The target was a helix-turn-helix transcriptional regulator from Roseibium.

Target sequence: MNATAEMLTSREQEAFASDTAIMTIDEVLADTKLGKTTVYELMATGTFPKSFKLVGKKMVWLRSEIEHWKRWRIEVSKGDERWHPPAE

Starting nanobody, numbered sequentially along the chain: QVQLQESGGGLVQAGDSLRLSCTTSGSILNFPTMGWFRQAPGEEREFGASIRGLDITNYADSVKGRFTISRDNAKNTVYLQMNSLKAEDTAVYYCAASSQWYAYSESDYAYWGQGTQVTVSS

Predicted structure:
Amino acid sequence: MNATAEMLTSREQEAFASDTAIMTIDEVLADTKLGKTTVYELMATGTFPKSFKLVGKKMVWLRSEIEHWKRWRIEVSKGDERWHPPAE
Amino acid sequence: QVQLQESGGGLVQAGDSLRLSCTTSGSILNFPTMGWFRQAPGEEREFGASIRGLDITNYADSVKGRFTISRDNAKNTVYLQMNSLKAEDTAVYYCAASSQWYAYSESDYAYWGQGTQVTVSS
Repeated sequence: MNATAEMLTSREQEAFASDTAIMTIDEVLADTKLGKTTVYELMATGTFPKSFKLVGKKMVWLRSEIEHWKRWRIEVSKGDERWHPPAE
Repeated sequence: QVQLQESGGGLVQAGDSLRLSCTTSGSILNFPTMGWFRQAPGEEREFGASIRGLDITNYADSVKGRFTISRDNAKNTVYLQMNSLKAEDTAVYYCAASSQWYAYSESDYAYWGQGTQVTVSS
């Protein structure tokens, strides 16, 4: 196992242990205001937080991962070419 | 065409500090994950540090506590602050970028700089 995979895994394990709040797909949709199709498209391209199976086939996310991703997307939106700060 | 340009390498003494910079030619916001890798002569390139999103960082055990990765999105720049340098830190340091939210291995980084030489003499 290479050092990159081990380091990322350790960091994610520490974050997981410190916060176990989880979200279902319906909660993710409500919280992000995204459609289900959009969430699955983002997951397929590797640009959305990963889900995991809690019990059986139920797909859930860590709330902390969704919150961090939202903070990042807000930063991206501020950098959008069409967005301009008000003239001073 | 995305271009990554490293700067800040050089020759230093053991115990010194050095800060590397990596500037993207386009918006760094296209790259939620950025990383630094290094390659000593005759060795395989190895992971050093990564930053995901705004502030999730990871480090190789060999540099943990001595190196700090950070990003300044307004300047389209990622930094590697290297403290308490050792001779074993001598390598070419490469900046790398991924458009994916997660990057677990070298192959997940699609964009690479040409590298900057860091030499630590004892």

All structures and binding outcomes here were computed rather than measured.

The first variant changed the nanobody's glycine 53 to isoleucine. This CDR2 glycine only grazed the target's His68 and Trp72. According to the prediction, the variant bound worse than the starting baseline. Ile53 settled against target Trp72, but the nanobody shifted, its Leu29 and Leu54 came off that ring, and Leu54 lost its backbone hydrogen bond to target His68. The added bulk probably displaced useful neighbours.

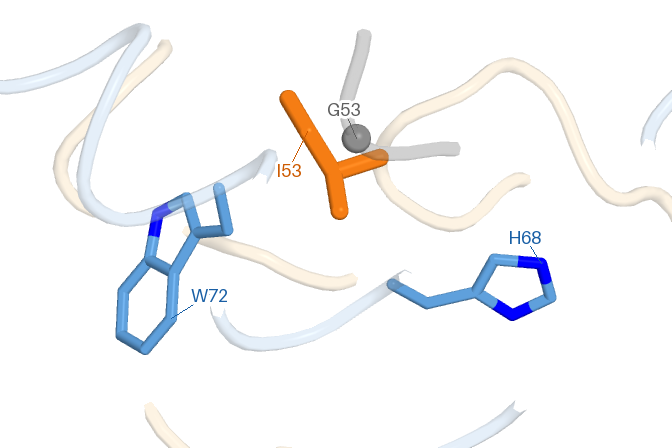
Glycine 53 to isoleucine near target His68 and Trp72, with the old residue gray, the new one orange and the target's residues blue. The close-ups each come from a single predicted structure, whose polar contacts are dashed; the text goes by what most predictions agree on, which may be fewer bonds.

Next came leucine 29 to glutamate, proline 32 to serine, asparagine 58 to tyrosine and tyrosine 104 to histidine. In CDR1, Leu29 had rested on target Trp72, Glu75 and Val76, and Pro32 on Trp72. Asn58 had no lasting contact, and Tyr104 brushed target Lys50. Predicted affinity came out essentially unchanged, so the baseline stayed. In a shifted pose, Glu29 formed a salt bridge with target Arg73, Ser32 hydrogen-bonded to target Trp72, and the nanobody's Ile28 moved onto that ring. The new contacts may simply have offset the lost leucine packing.

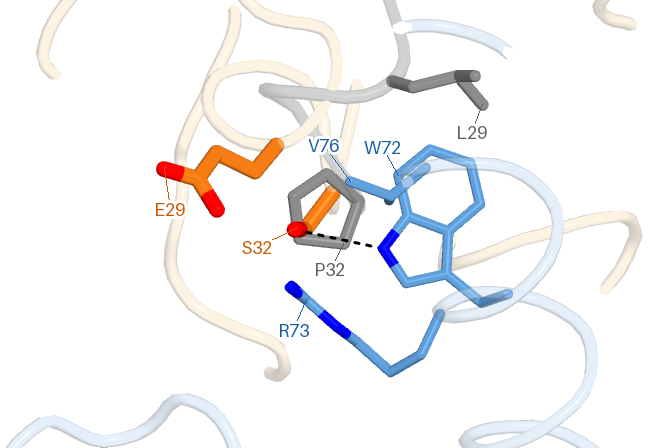
Leucine 29 to glutamate and proline 32 to serine, beside target Trp72, Arg73 and Val76.

Glycine 53 to lysine revisited the spot beside target His68 and Trp72. Modelled with the target, this variant seemed a far weaker binder. It could not be placed reliably, so there were no contacts to read, though a long, charged side chain plausibly had too little room.

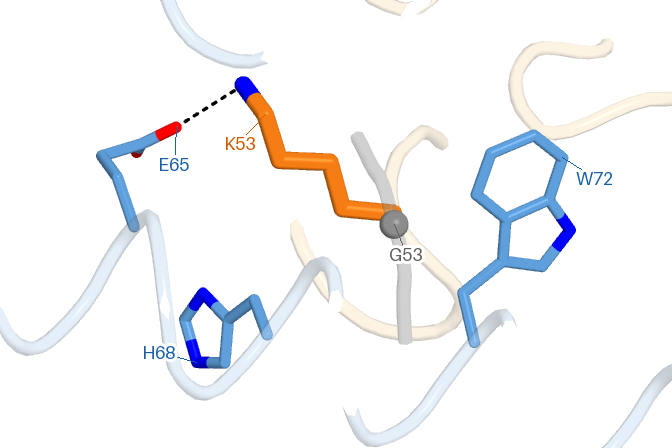
Glycine 53 to lysine, with target Glu65, His68 and Trp72.

A CDR3 variant combined tryptophan 101 to threonine, alanine 103 to tryptophan and tyrosine 104 to glutamate. Trp101 had nestled among target Thr47, Pro49, His68, Trp69 and Trp72, its backbone hydrogen-bonded to that of Gly46. Ala103 had no stable partner, and Tyr104 skimmed target Lys50. The prediction put binding far below the baseline, with no trustworthy pose. Threonine could hardly fill the space of an indole ring, making that mutation the likeliest cause, although it was not tested alone.

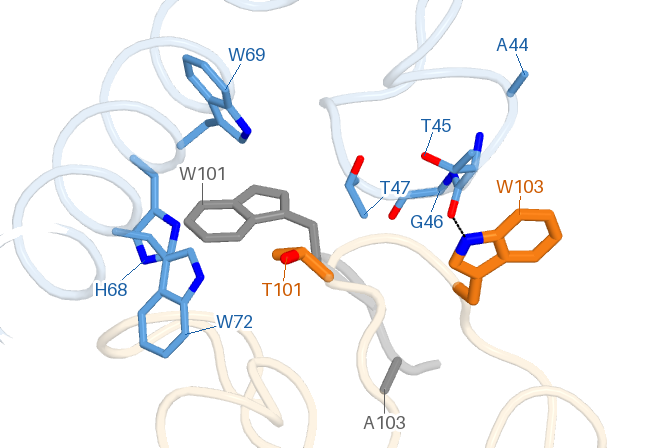
Tryptophan 101 to threonine and alanine 103 to tryptophan, near target Gly46, Thr47, His68, Trp69 and Trp72.

Glycine 53 to leucine, asparagine 58 to aspartate and tyrosine 104 to arginine replaced residues that touched the target lightly at most. The result was a large computed loss in affinity. No dependable complex emerged, but the earlier single mutations made crowding at position 53 a reasonable suspect.

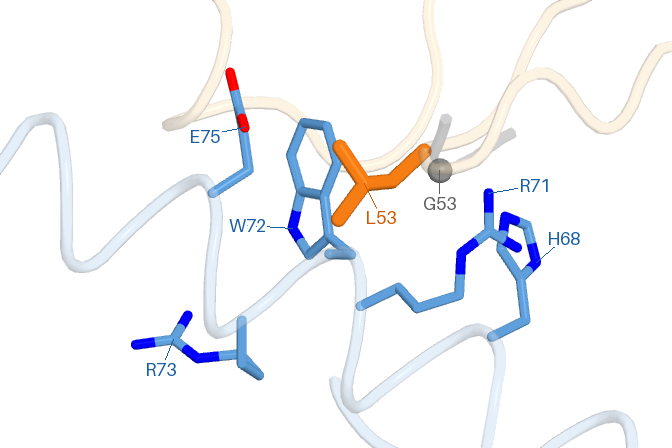
Glycine 53 to leucine, overlaid on the baseline pose near target His68, Arg71 and Trp72.

Tyrosine 102 to asparagine altered a CDR3 residue that lay against target Pro49 and Lys50 and hydrogen-bonded to Glu65 and the Lys50 backbone. In the model, this variant appeared to be a stronger binder, and it became the baseline. The pose shifted, and Asn102 hydrogen-bonded to the backbone of target Gly46 and Phe48 while still leaning on Lys50. A short amide suits exposed loop backbone, which apparently outweighed losing the ring and the bond from the nanobody's Leu54 to target His68.

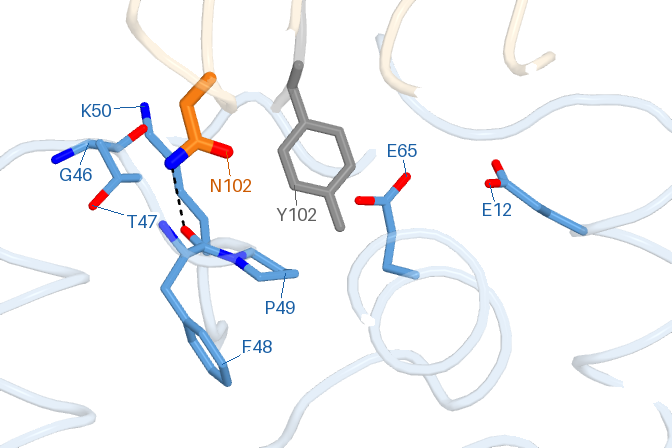
Tyrosine 102 to asparagine, with target Gly46, Phe48, Pro49, Lys50 and Glu65.

Onto that design went isoleucine 28 to phenylalanine, proline 32 to alanine, asparagine 102 to serine and tyrosine 104 to serine. Ile28 had grazed target Trp72, Pro32 had packed against it, and Tyr104 by now rested on target Lys50. This variant was predicted to bind worse than the baseline. Ala32 kept its contact, but Phe28 and Ser104 held none, and Ser102 lost the bonds to the target loop, perhaps because serine was too short.

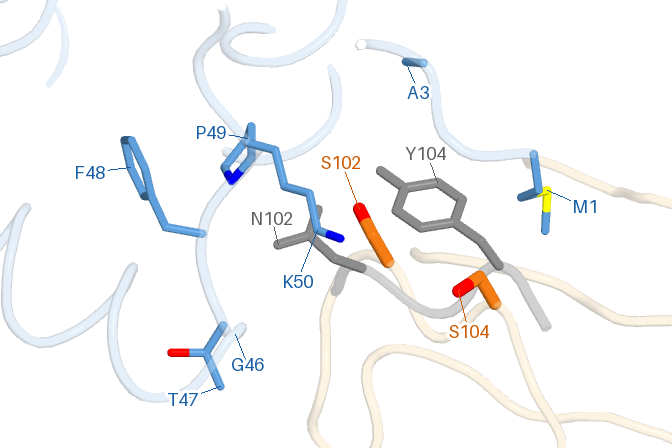
Asparagine 102 to serine and tyrosine 104 to serine, beside target Gly46, Phe48 and Lys50.

Another variant carried leucine 29 to proline, proline 32 to arginine and asparagine 58 to histidine. Between them, Leu29 and Pro32 had covered target Trp72 and Val76, while Asn58 was free. Predicted affinity fell sharply, and the pose was uncertain. Moving a proline and adding a large charged residue may have distorted CDR1.

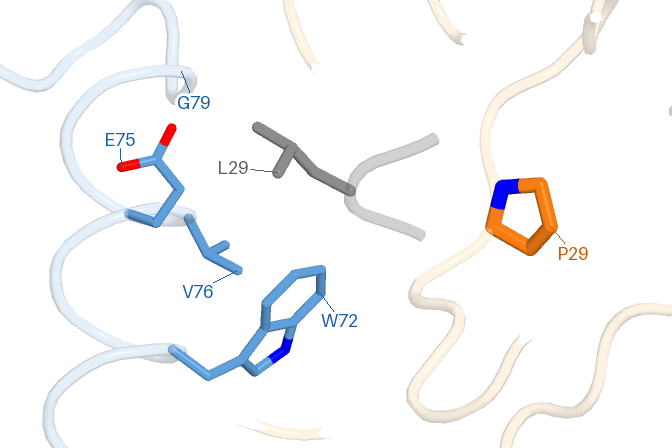
Leucine 29 to proline, overlaid on the baseline pose near target Trp72, Glu75 and Val76.

Phenylalanine 31 to glycine, glycine 53 to leucine, aspartate 55 to glycine and tyrosine 104 to histidine followed. Phe31 and Gly53 had skimmed target Trp72, Asp55 had paired with target Arg71, and Tyr104 had lain on target Lys50. When modelled, this seemed a much weaker binder, with no convincing placement. A side chain at 53 was again suspect, though the new glycines could also have loosened the loops.

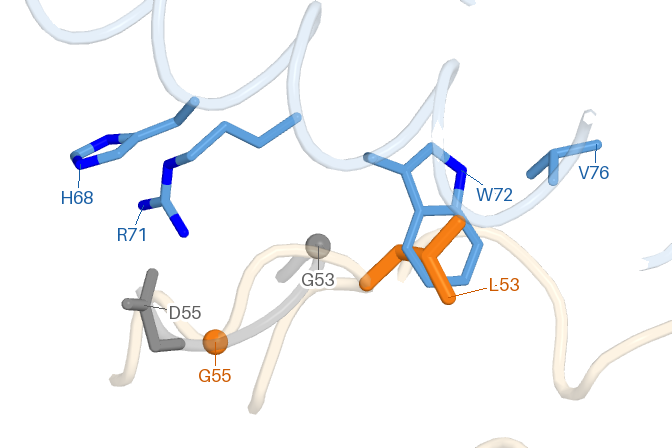
Glycine 53 to leucine and aspartate 55 to glycine, overlaid on the baseline pose near target His68, Arg71 and Trp72.

Phenylalanine 31 to threonine, made alone, removed a ring that only just reached target Trp72. According to the prediction, binding was worse than the baseline. Thr31 made the same faint contact, and Asn102 even gained a hydrogen bond to the target's Lys50 backbone, so the contacts did not explain the loss. Phe31 may have supported the shape of CDR1.

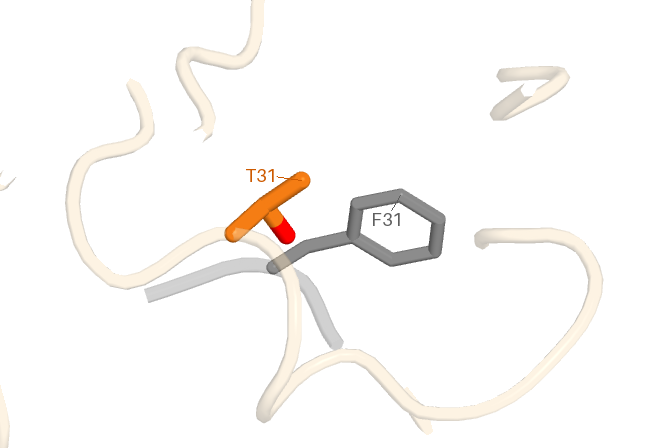
Phenylalanine 31 to threonine, with no target residue close enough to draw.

Leucine 29 to phenylalanine was then combined with arginine 52 to tryptophan and glutamine 100 to asparagine. Leu29 had sat on target Trp72 and Val76, Arg52 had formed a salt bridge with target Glu65, and Gln100 had brushed target Thr45 and Gly46. The calculation gave a large loss in affinity. Phe29 still covered its patch, but Trp52 lay against target Met7, the pose moved, and Asn102 lost its hydrogen bonds to the target loop. Extra packing apparently could not replace those polar contacts.

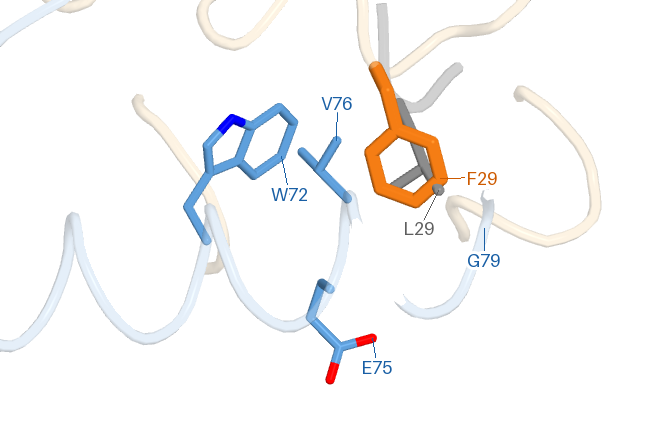
Leucine 29 to phenylalanine, with target Trp72, Glu75 and Val76.

Leucine 29 to lysine changed only the residue lying on target Trp72 and Val76. In the modelled complex it seemed no different as a binder, and it was not kept. Lys29 left Trp72, stayed on Val76 and hydrogen-bonded to the target backbone at Glu75 and Lys78, which suggested an even trade.

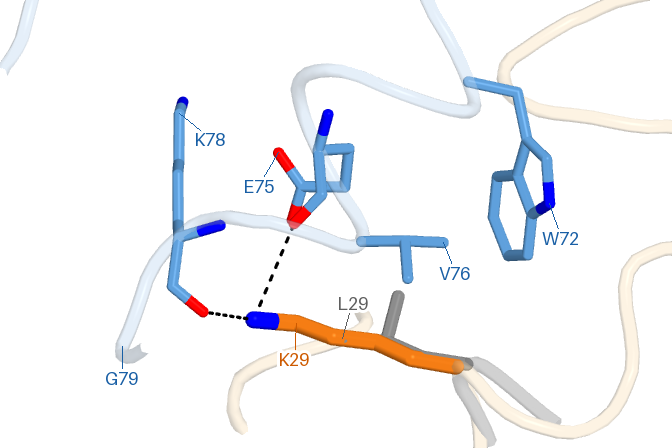
Leucine 29 to lysine, with target Trp72, Glu75, Val76 and Lys78.

Asparagine 58 to glycine removed a CDR2 side chain with no regular partner on the target. Predicted binding was about level with the baseline, which stayed in place. The pose shifted and Gly58 just reached target Ser10, so the asparagine had probably contributed little.

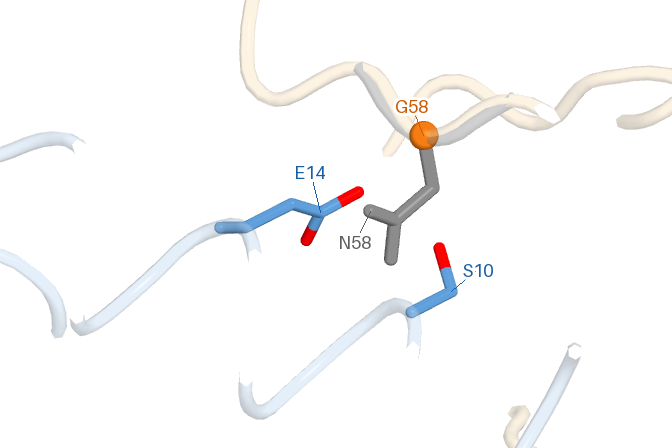
Asparagine 58 to glycine, near target Ser10 and Glu14.

The next variant introduced aspartate 55 to tyrosine, tyrosine 59 to phenylalanine, serine 99 to proline and glutamine 100 to arginine. Asp55 had held the salt bridge to target Arg71, Tyr59 had no lasting contact, Ser99 had skirted target Thr47, and Gln100 had brushed target Thr45 and Gly46. Computed affinity rose, and all four mutations entered the baseline. Tyr55 and Leu54 packed against target His68, Leu54 regained its backbone bond there, and Arg100 lay on target Gly46. This packing may have outweighed the lost salt bridges of Asp55 and Arg52, and Pro99 may have stiffened CDR3, but no mutation could be credited alone.

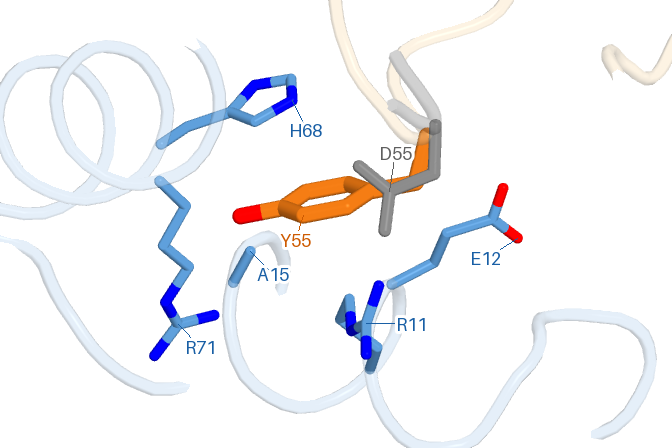
Aspartate 55 to tyrosine, with target Arg11, Glu12, Ala15, His68 and Arg71.

From there came proline 32 to aspartate, proline 99 to tyrosine and asparagine 102 to serine. Pro32 had rested on target Trp72, Pro99 had grazed target Thr47, and Asn102 had bonded to target Gly46 and Phe48. Modelled with the target, the variant looked far weaker. Asp32 added a hydrogen bond to Trp72 and Tyr99 remained peripheral, while Ser102 again let go of the target loop, a likely contributor to the drop.

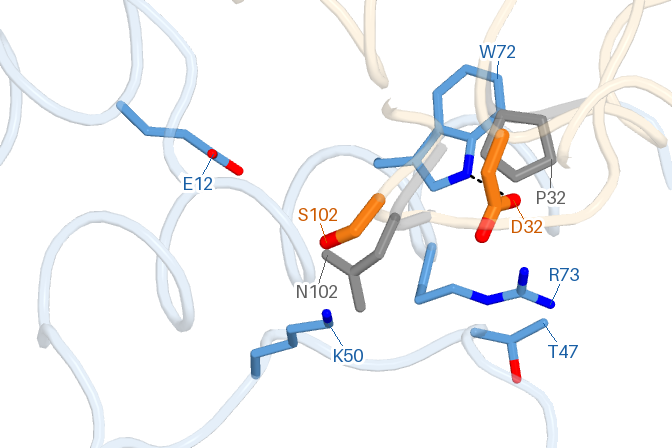
Asparagine 102 to serine and proline 32 to aspartate, near target Thr47, Lys50, Trp72 and Arg73.

Phenylalanine 59 to tyrosine and asparagine 102 to tyrosine restored starting residues, alongside serine 107 to aspartate. Of the three, only Asn102 had engaged the target, at Gly46 and Phe48. The variant was predicted to bind worse than the baseline. Tyr102 recovered its original contacts and Arg52 its salt bridge, but the pose shifted and Arg100 left target Gly46. This fitted the idea that holding the loop backbone mattered more than the tyrosine's broader contacts.

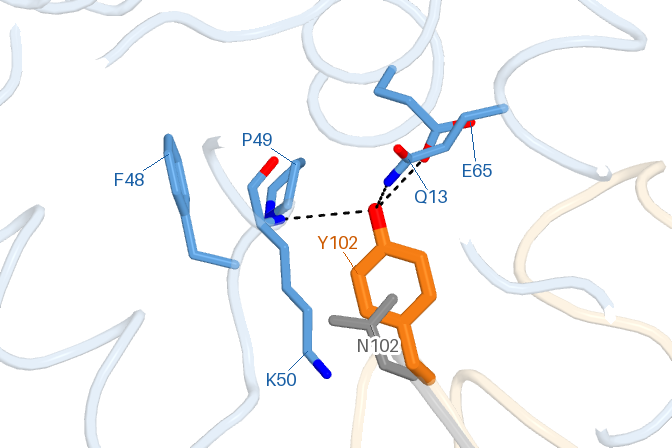
Asparagine 102 to tyrosine, with target Phe48, Pro49, Lys50 and Glu65.

Arginine 52 to serine, glycine 53 to threonine and leucine 54 to isoleucine rewrote a stretch of CDR2. Arg52 and Gly53 had lightly touched target His68, while Leu54 had bonded to it through the backbone and packed against target His68, Arg71 and Trp72. Predicted affinity dropped steeply, leaving no credible pose. Adjacent beta-branched residues may have strained the loop, consistent with the other replacements of Gly53.

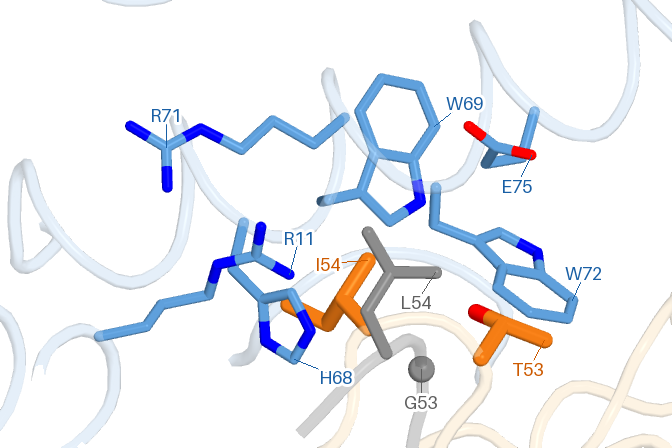
Leucine 54 to isoleucine and glycine 53 to threonine, overlaid on the baseline pose near target His68, Arg71 and Trp72.

Asparagine 30 to serine, isoleucine 56 to arginine and asparagine 58 to phenylalanine were made together. Ile56 had leaned on target His68, and neither asparagine had a steady partner. In the model this seemed a stronger binder, and all three mutations were kept. Arg56 formed a salt bridge with target Glu65, while Ser30 and Phe58 made no lasting contact. Charge pairing was the most plausible explanation, though no variant isolated it.

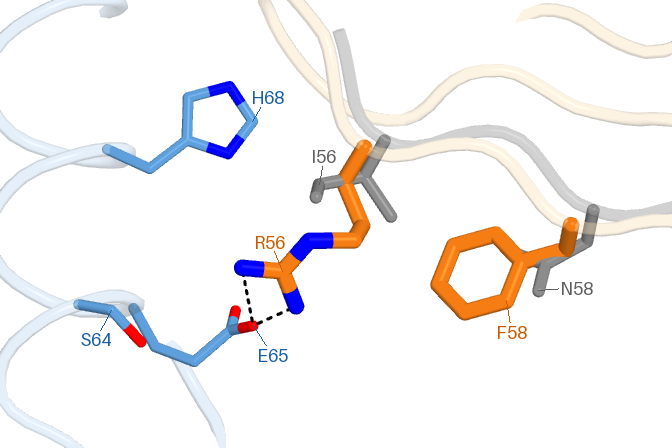
Isoleucine 56 to arginine and asparagine 58 to phenylalanine, near target Ser64, Glu65 and His68.

Arginine 52 to serine was then combined with tyrosine 55 to valine and asparagine 102 to isoleucine. In the new baseline, Arg52 had again been paired with target Glu65, Tyr55 had packed and backbone-bonded to target His68, and Asn102 had held target Gly46 and Phe48. The variant was predicted to bind far worse. In a shifted pose, Val55 kept the His68 contacts and reached target Phe16, but Ser52 lost the salt bridge and Ile102 the loop bonds, which together probably explained the drop.

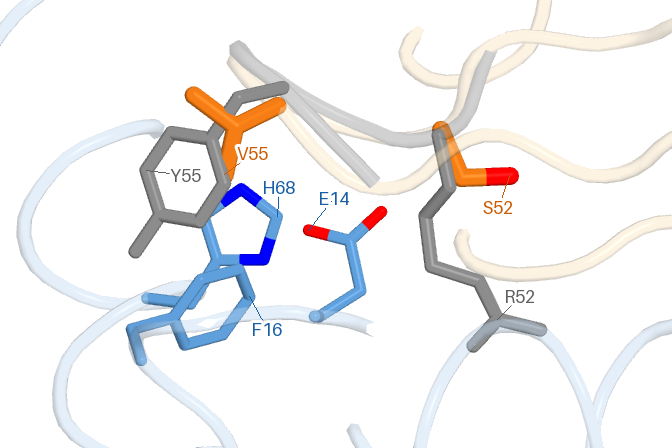
Tyrosine 55 to valine and arginine 52 to serine, near target Glu14, Phe16 and His68.

The best design overall was the baseline carrying Ser30, Tyr55, Arg56, Phe58, Phe59, Pro99, Arg100 and Asn102. Its interface was confidently modelled, and it was predicted to bind far better than the start.

Final nanobody: QVQLQESGGGLVQAGDSLRLSCTTSGSILSFPTMGWFRQAPGEEREFGASIRGLYRTFFADSVKGRFTISRDNAKNTVYLQMNSLKAEDTAVYYCAASPRWNAYSESDYAYWGQGTQVTVSS

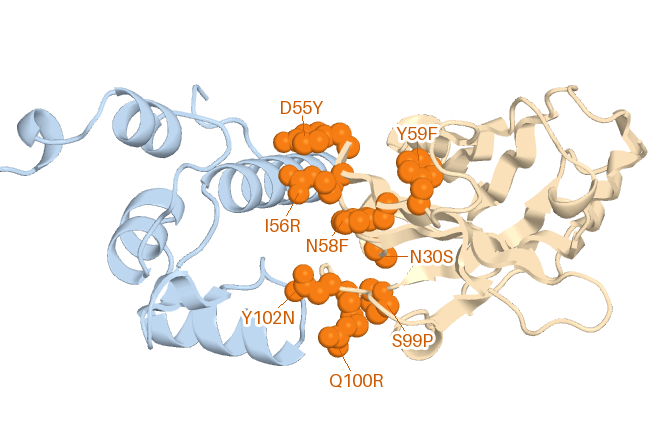
The final complex, with the target pale blue, the nanobody pale orange and side chains that differ from the start as orange spheres.

Taken together, the predictions favored a binder spanning the target's helix from Glu65 to Val76 and its loop from Gly46 to Lys50. In CDR3, that meant a large aromatic, Trp101, reaching both, and a short amide, Asn102, bonding to the loop backbone, with Arg100 and Tyr104 packed alongside. In CDR2, it meant hydrophobic Leu54 and aromatic Tyr55 against target His68, and positive Arg52 and Arg56 facing target Glu65. The nanobody's Leu29, Pro32 and framework Arg71 helped cover target Trp72, although position 29 also accepted long charged residues and position 58 tolerated varied ones.

The predictions argued against adding a side chain at the binder's Gly53, against swapping Phe31 for threonine, and against trading Asn102 for tyrosine or another residue unable to keep its hydrogen bonds. Every variant that replaced Arg52 or Trp101 also fared far worse in the models, though always alongside other mutations. Above all, the predictions favored keeping the binder's Trp101, Asn102 and Gly53, with positive charge toward target Glu65 and close packing on target His68 and Trp72.